Student: The target is an ImmA/IrrE family metallo-endopeptidase from Comamonadaceae, possibly just one domain: MTPTSEPYQLRGHIVPPRRVVDIRDAAEGVRSFLKLPDGKVDLEPFLESLSQYGLTVDVVEDDDFTLMMAGVEAVCIPETATIMLTSQTYQAARRNDPRTRFTIFHELGHFMLQHTKTLPRKNVEAKAYIDSEWQADQFAAEMTMPLKVMQARSLLTAATVAAFFGVSIPAAEYRLRQLRRQKAL

The starting design is a 67-residue minibinder: MDEINEEIKREYEEQFKKFIKTIEDFLKGNDSSDSSSSDSTKKIKNFLAFFKHMYDLGMKAIKREEQ

The predicted pose of the binder on its target:
């Protein structure tokens, strides 16, 4: 290892380890359990359906103190099985906004991967695969742009990926670069 | 080594138990006590079984990192 490498900067909190393969397996399981379609998920009925699985979706005012102080438009509180969304974010979801789609599945990832708060551990070197935010991003990518669907339908360009899954062009570009680095495409 | 891995496993199991209890309480609280039905009980059991599966996947990941 060269001495010029910068250490990984933790974006969330430390959680049990999960690498891409673990998160892909989890997302495939969640997609099967929820019977999600291959293409874009219609977000409003999806959010409304989450209560049957024990997840509360709480739509709060745009100036909600908790969300405003955290500087976010959505947050998951796995300990109380709650996803909080601003009214503006919920309205964007009703329009199936591509960025909001990713945000919703990111927060769902905290719930489905059971990202409850863990005690800090001494001498734990931060790595992406123990970072709750990295894991939630990977989960959202696997949920919104599933690899098996991309392979079966030959969705190999950012334009076709974005159109089919209802994600943004930058998200599709990032996904394709990641999958090609993994040699999965 | 074994002690660190056992601590991670214990914390994961404890977090799972708390998570499951929260979900159980939520599902039972949303289920009307006046209209308790086998369909509601089946939904709760299916949901809990699914999360047990998710737990097993996480435990598998923890065990792999022991290597």
């Amino acid at each position: 290892m060269t001495p010029t490498s910068e250490p990984y900067q933790l974006r969330g909190h430390i959680v049990p380890p999960r690498r891409v393969v673990d998160i892909r397996d989890a997302a495939e399981g969640v997609r099967s359990f929820l019977k999600l379609p291959d293409g874009k998920v219609d977000l409003e009925p999806f959010l409304e359906s989450l209560s049957q699985y024990g997840l509360t979706v709480d739509v709060v005012e745009d100036d909600d103190f908790t969300l405003m102080m955290a500087g976010v438009e959505a947050v998951c509180i796995p300990e109380t099985a709650t996803i909080m969304l601003t009214s503006q974010t919920y309205q964007a979801a009703r329009r199936n906004d591509p960025r909001t789609r990713f945000t919703i599945f990111h927060e769902l990832g905290h719930f489905m991967l059971q990202h409850t708060k863990t005690l800090p551990r001494k001498n734990v070197e931060a790595k992406a695969y123990i970072d709750s935010e990295w894991q939630a991003d990977q989960f959202a990518a696997e949920m919104t742009m599933p690899l098996k669907v991309m392979q079966a339908r030959s969705l190999l360009t950012a334009a076709t990926v974005a159109a089919f899954f209802g994600v943004s062009i930058p998200a599709a570009e990032y996904r394709l670069r990641q999958l090609r680095r993994q040699k999965a495409l | 080594m074994d002690e660190i891995n056992e601590e991670i496993k214990r914390e994961y199991e404890e977090q799972f138990k708390k998570f499951i209890k929260t979900i159980e309480d939520f599902l039972k609280g949303n289920d009307s006590s006046d209209s308790s039905s086998s369909d509601s009980t089946k939904k709760i059991k299916n949901f809990l079984a699914f999360f047990k599966h998710m737990y097993d996947l996480g435990m598998k990941a923890i065990k792999r990192e022991e290597q």

How does it sit?

Tutor: All structures and binding effects here are computed by prediction, not measured. The binder lays two helices on the target. On the second, F47, F50, F51 and M54 cover a hydrophobic patch including target V30, F33, F111 and M112, while R64 and E65 pair with target D22 and R19. The first helix runs past target P16, T80 and T116.

Student: The first trial makes binder substitutions I8K, L57I and R64Q. I8 touches target R121, L57 touches D25 and A26, and R64 pairs with D22.

Tutor: Predicted binding is much weaker, and no reliable pose emerges. Losing a salt bridge and putting lysine near target R121 could both contribute. The start remains the working design.

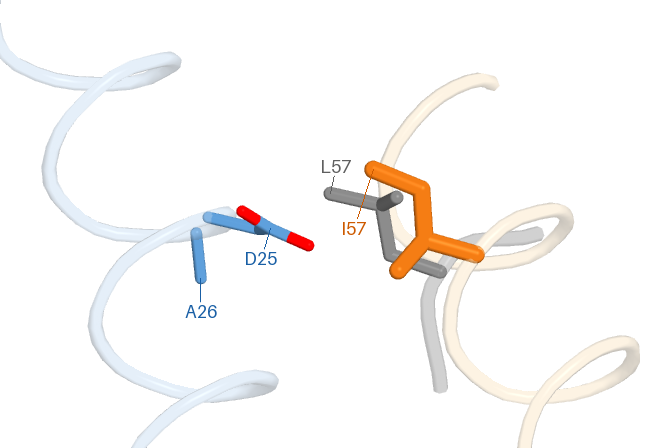
L57I overlaid on the earlier pose by target D25 and A26, with the old side chain gray, the new orange and target residues blue. In every panel, a dashed line is a polar contact in that particular model; some don't hold up in repeat predictions, and the text doesn't count them.

Student: What about Y55R alone? The tyrosine only grazes target Q114.

Tutor: It is expected to hurt, and the placement becomes uncertain. So small a contact hardly explains that; perhaps the ring supports the binder's own fold.

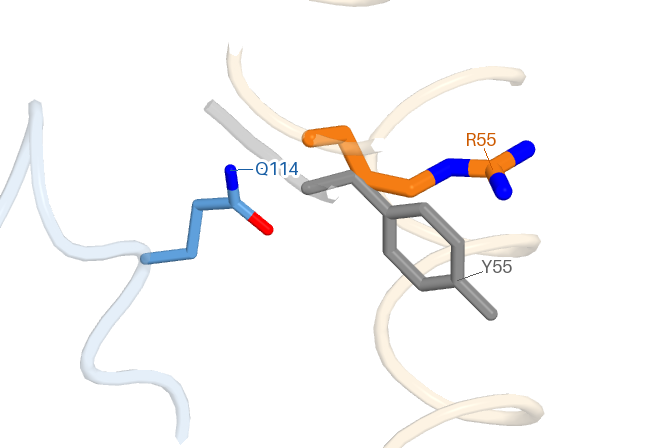
Y55R overlaid on the earlier pose, near target Q114.

Student: And M1S, K42Q and M54L? Only M54 has steady contacts, with target A26, V30 and M112.

Tutor: Predicted affinity increases greatly, making this the working design. L54 keeps those partners, and binder Y12 gains a hydrogen bond to target R18. The less flexible leucine may fill the hydrophobic site better, though its contribution isn't isolated.

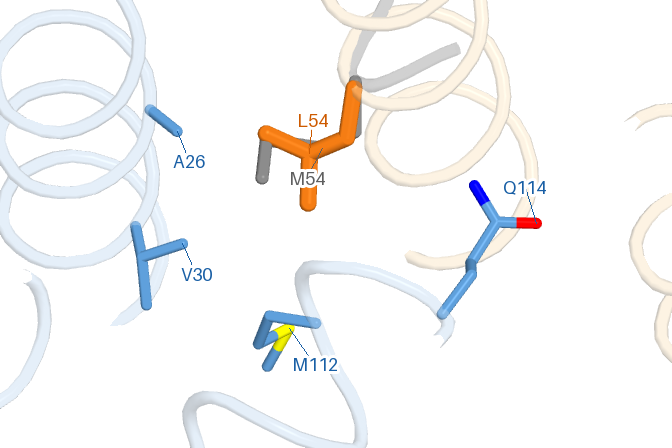
M54L among target A26, V30, M112 and Q114.

Student: Next come E11G, Y12H and K43R. E11 brushes target T118, Y12 rests on P16 and hydrogen-bonds to R18 and Q114, and K43 bonds to Q52.

Tutor: The modelled interaction gets much weaker. R43 retains its bond, but H12 keeps only target P16. The lost hydrogen bonds may matter, as may glycine's tendency to loosen helices.

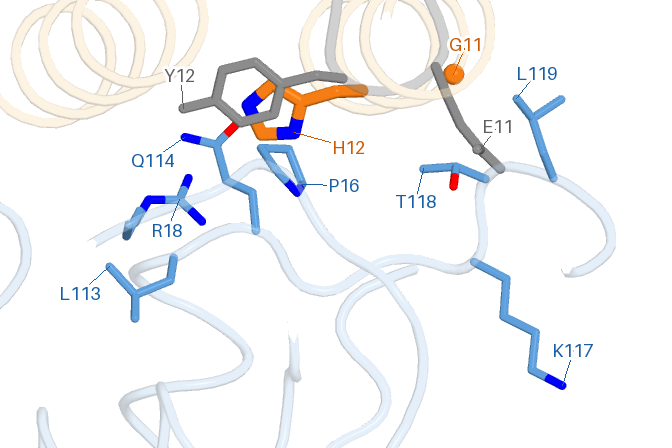
Y12H and E11G near target P16, R18, Q114 and T118.

Student: How about E7P, E11V and F19Y? E7 has no steady partner, E11 skims target T118, and F19 lies against F111.

Tutor: Predicted binding is weaker. Yet V11 reaches target L119, and Y19 adds P78, Q114 and T116. Proline may disrupt the first helix enough to outweigh those contacts.

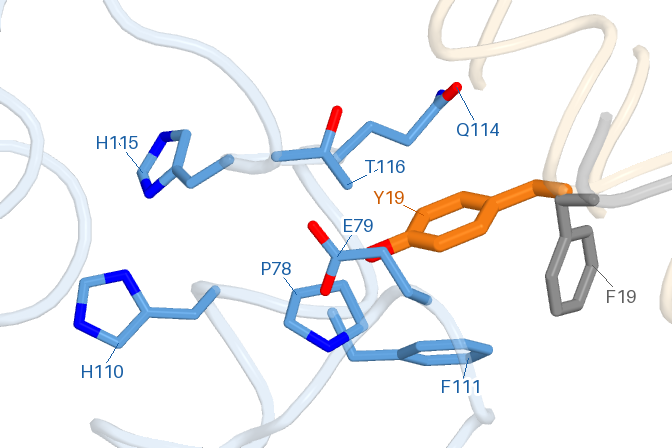
F19Y beside target P78, F111, Q114 and T116.

Student: What does S40Q do? The serine hardly reaches target Q52.

Tutor: It is expected to help, and joins the working design. Q40 hydrogen-bonds to the backbone of target S51, probably because the longer side chain spans the gap.

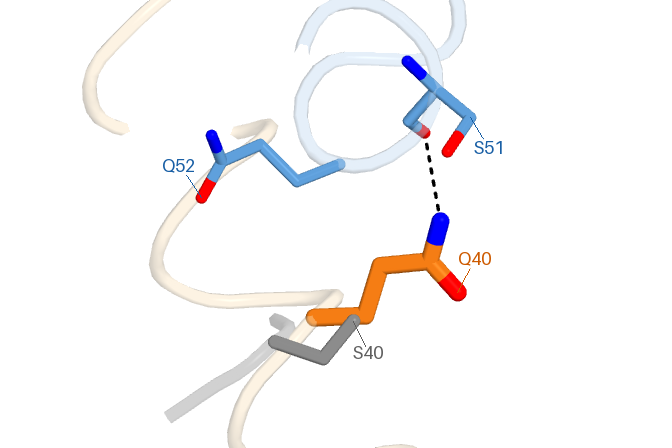
S40Q next to target S51 and Q52.

Student: Then Y12F, K43R and F50L? Y12 bonds to target R18, K43 to Q52, and F50 covers G29, V30 and F33.

Tutor: Predicted affinity decreases sharply. Lacking a hydroxyl, F12 loses the bond to target R18, and the smaller L50 no longer reaches G29. Either loss could be responsible.

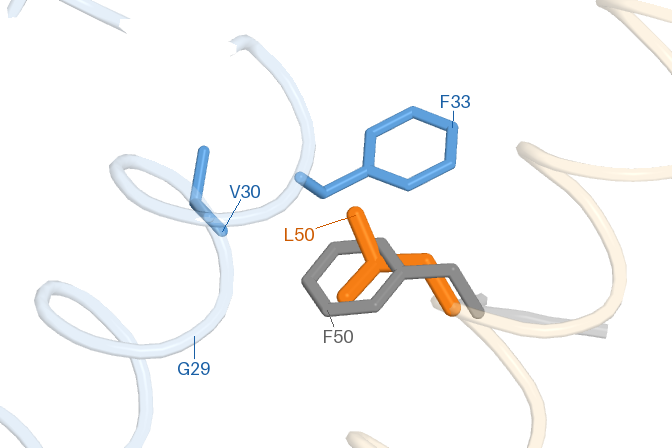
F50L against target G29, V30 and F33.

Student: Consider F47K, I62T and R64K. F47 nestles among target F33, Y53, L55, F111 and M112, I62 touches P16 and P17, and R64 pairs with D22.

Tutor: Together they are expected to hurt badly, leaving no dependable pose. The likeliest cause is a charge entering that hydrophobic pocket.

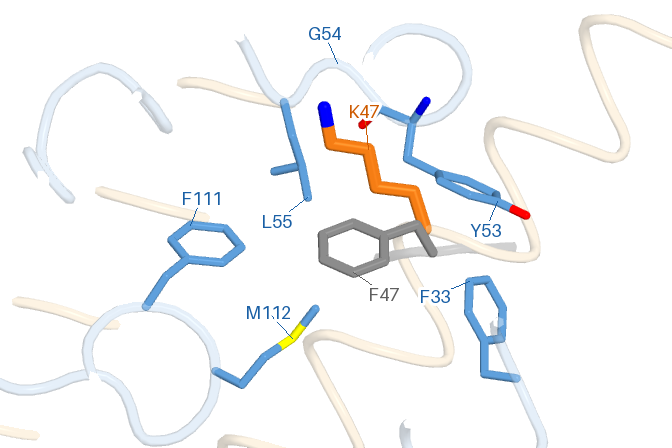
F47K overlaid on the earlier pose, among target F33, Y53, F111 and M112.

Student: And Q40N, N46W and F51T? Q40 bonds to target S51, N46 grazes F33, and F51 contacts F111 and Q114.

Tutor: The modelled interaction gets far weaker. W46 leans on target F33, but N40 loses the backbone bond and T51 leaves F111. Threonine is probably too small to replace the ring.

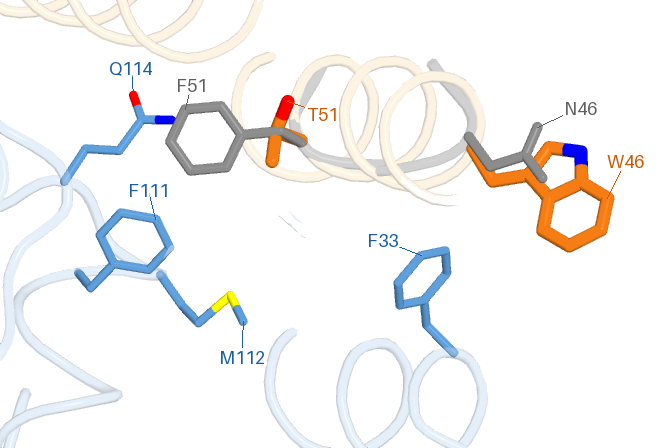
F51T and N46W near target F33, F111, M112 and Q114.

Student: What of E11K, F50P and L57K? E11 now pairs with target R121, F50 covers G29, V30 and F33, and L57 touches D25.

Tutor: Predicted binding is far weaker, with no trustworthy placement. Proline probably distorts the second helix while removing a ring, and K11 could repel target R121.

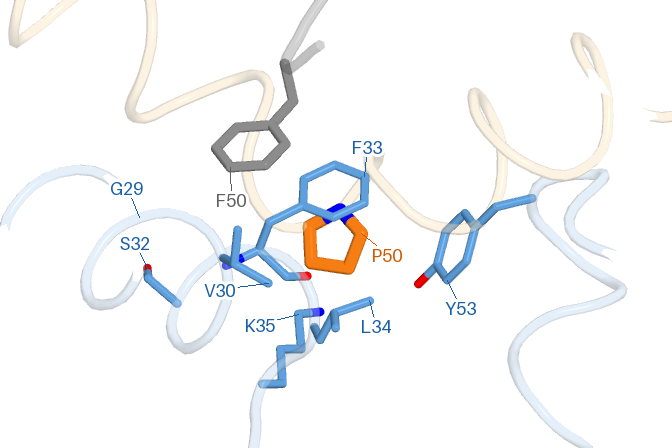
F50P overlaid on the earlier pose, by target G29, V30 and F33.

Student: Now I4E, F50M and Y55K. I4 meets target R121, N123 and V124, F50 sits on its usual patch, and Y55 brushes Q114.

Tutor: Predicted affinity decreases steeply, and the pose is unresolved. Two rings disappear and two charges arrive, so reduced hydrophobic packing is a plausible cause.

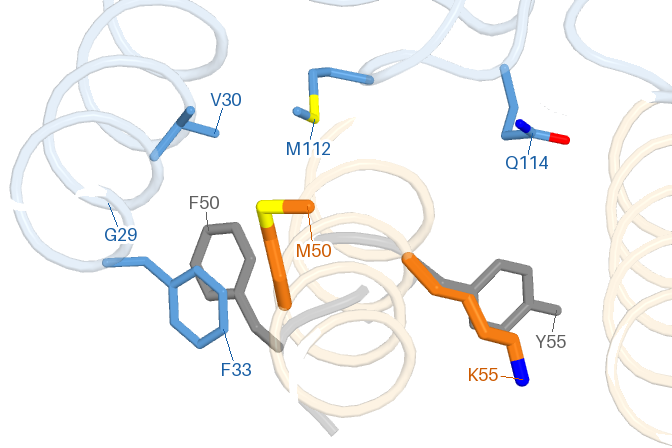
F50M and Y55K overlaid on the earlier pose, near target V30, F33 and Q114.

Student: How do F50Q, F51L and L54I fare? The old residues cover target G29, V30 and F33; F111 and Q114; and A26, V30 and M112, respectively.

Tutor: The modelled interaction gets weaker. L51 still contacts target F111, but Q50 keeps only F33, and I54 shifts to M112 and L113. Uncovering A26 and V30 may be the cost.

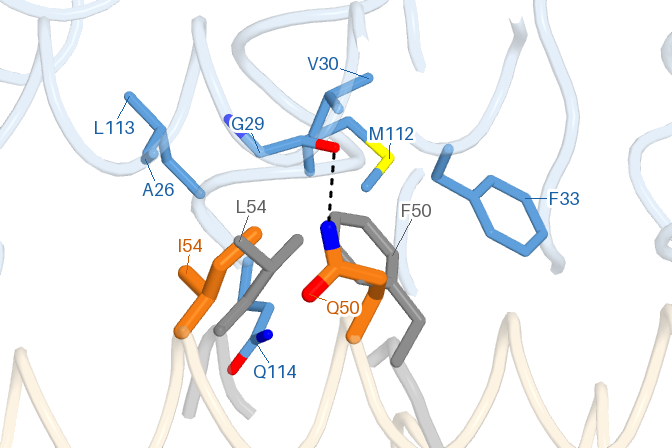
L54I and F50Q near target A26, V30, F33, M112 and L113.

Student: What about Q15V, F19I and S37T? Q15 touches target T116, F19 touches F111, and loop residue S37 has no steady contact.

Tutor: Predicted binding is stronger, so this becomes the working design. Binder V15 adds target E79 and Q114, while I19 adds P78 and Q114. Binder K18 and T22 gain bonds to target E79, although Q40 loses its bond to S51. The compact branched side chains may let the first helix settle closer.

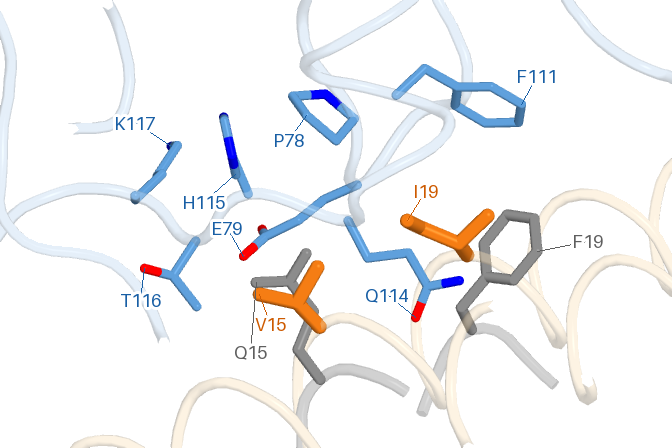
Q15V and F19I against target P78, E79, F111, Q114 and T116.

Student: Then I4V, N5W and K43R? I4 touches target V124, N5 has no steady partner, and K43 bonds to Q52.

Tutor: Predicted affinity is essentially unchanged, so the working design stays. W5 reaches target P17, V4 makes only glancing contact, and R43 preserves the bond. Small gains and losses may cancel.

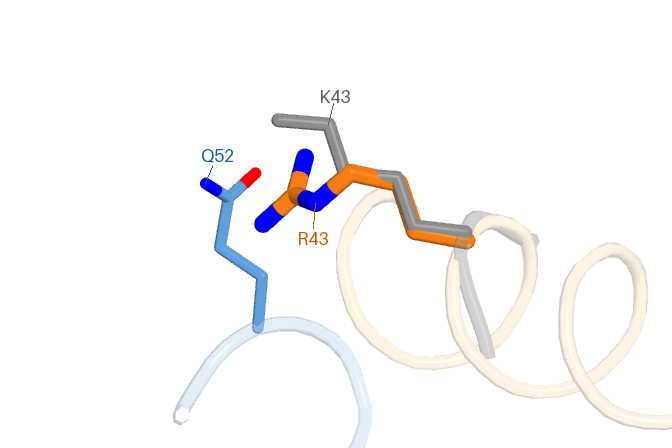
K43R beside target Q52.

Student: Suppose N5W and K43R come with I8V instead. I8 rests on target P16 and R121.

Tutor: Predicted binding is again about the same, and nothing is carried forward. W5 meets target I14, P17 and I130, V8 meets target V15, P16 and T118, and R43 moves to Y53. Binder K18 loses its salt bridge, possibly offsetting the added packing.

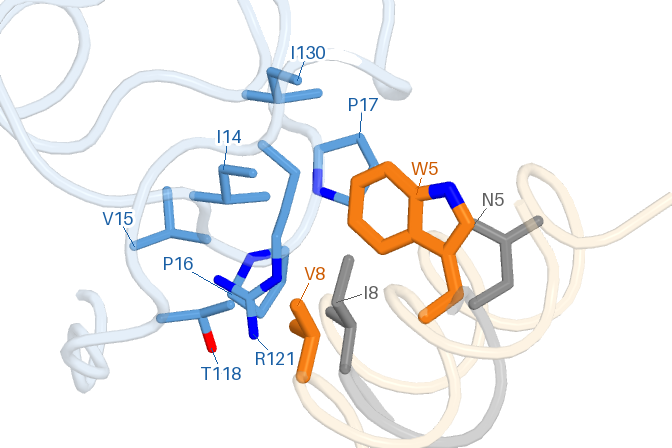
I8V and N5W near target I14, P16, P17, T118 and I130.

Student: And L54S, Y55K and R64Y? L54 contacts target A26, V30 and M112, Y55 skims Q114, and R64 pairs with D22.

Tutor: They are expected to hurt greatly, and no convincing pose remains. Serine probably leaves the hydrophobic site underfilled, and tyrosine cannot form the salt bridge.

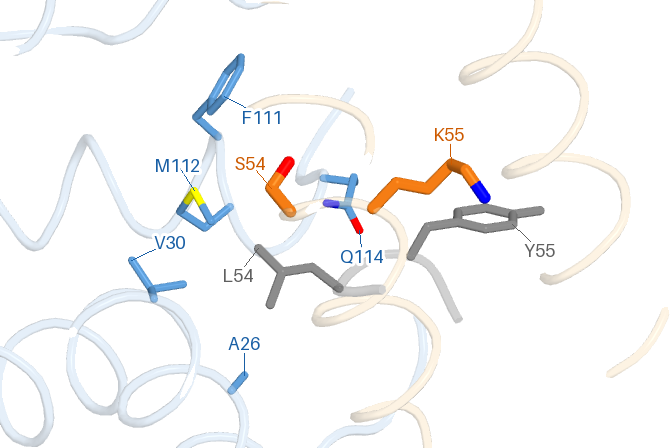
L54S and Y55K overlaid on the earlier pose, near target A26, V30, M112 and Q114.

Student: What happens with Q40D, F50E and R64N? Q40 grazes target S51 and Q52, F50 covers G29, V30 and F33, and R64 pairs with D22.

Tutor: The modelled interaction gets much weaker, and the binder adopts a different pose. E50 pairs with target R18, D40 touches S32, and N64 has no steady partner. The hydrophobic patch probably cannot accommodate a carboxylate.

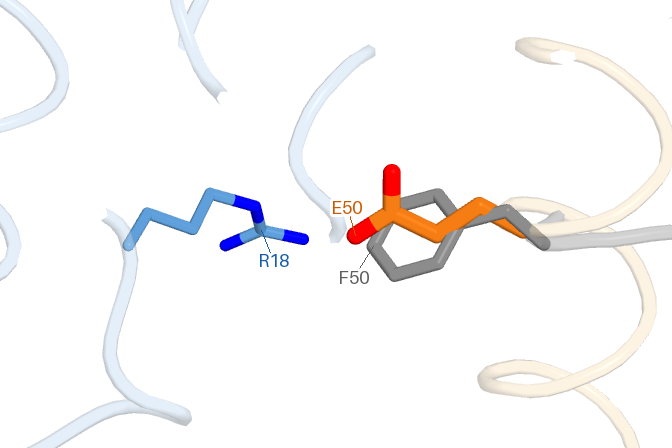
F50E with target R18, the old binder overlaid on the new pose.

Student: Which design is best overall?

Tutor: The one carrying M1S, Q15V, F19I, S37T, S40Q, K42Q and M54L, with a confidently modelled interface and much stronger predicted binding than the start: SDEINEEIKREYEEVFKKIIKTIEDFLKGNDSSDSSTSDQTQKIKNFLAFFKHLYDLGMKAIKREEQ

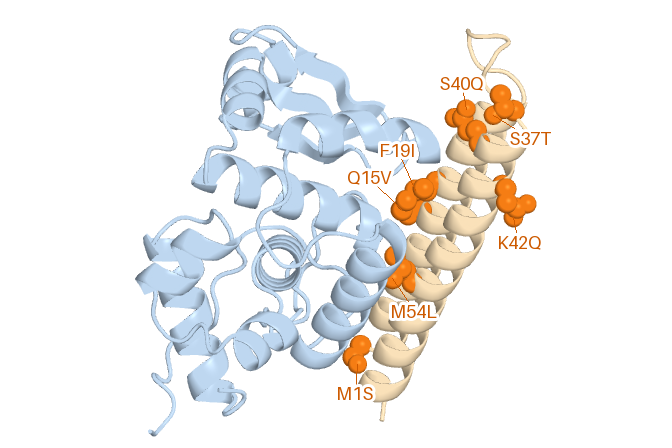
The final complex, with the target pale blue, the binder pale orange and side chains differing from the start as orange spheres.

Student: So what does this target want from a binder?

Tutor: The predictions favor a hydrophobic center: binder F47, F50, F51 and L54 over target A26, V30, F33, Y53, F111 and M112. On the first helix, they favor branched V15 and I19 near target E79 and Q114, and tyrosine at 12, bonding to target R18. Around the edge, the best design pairs binder E7 and E11 with target R121, K18 with E79, R64 with D22, and E65 with R19.

They disfavor charged or small polar residues in the center, proline within helices, and positive charge in place of binder Y55. Most substitutions come in groups, so these preferences are largely inferred, and extra contacts alone don't ensure stronger predicted binding.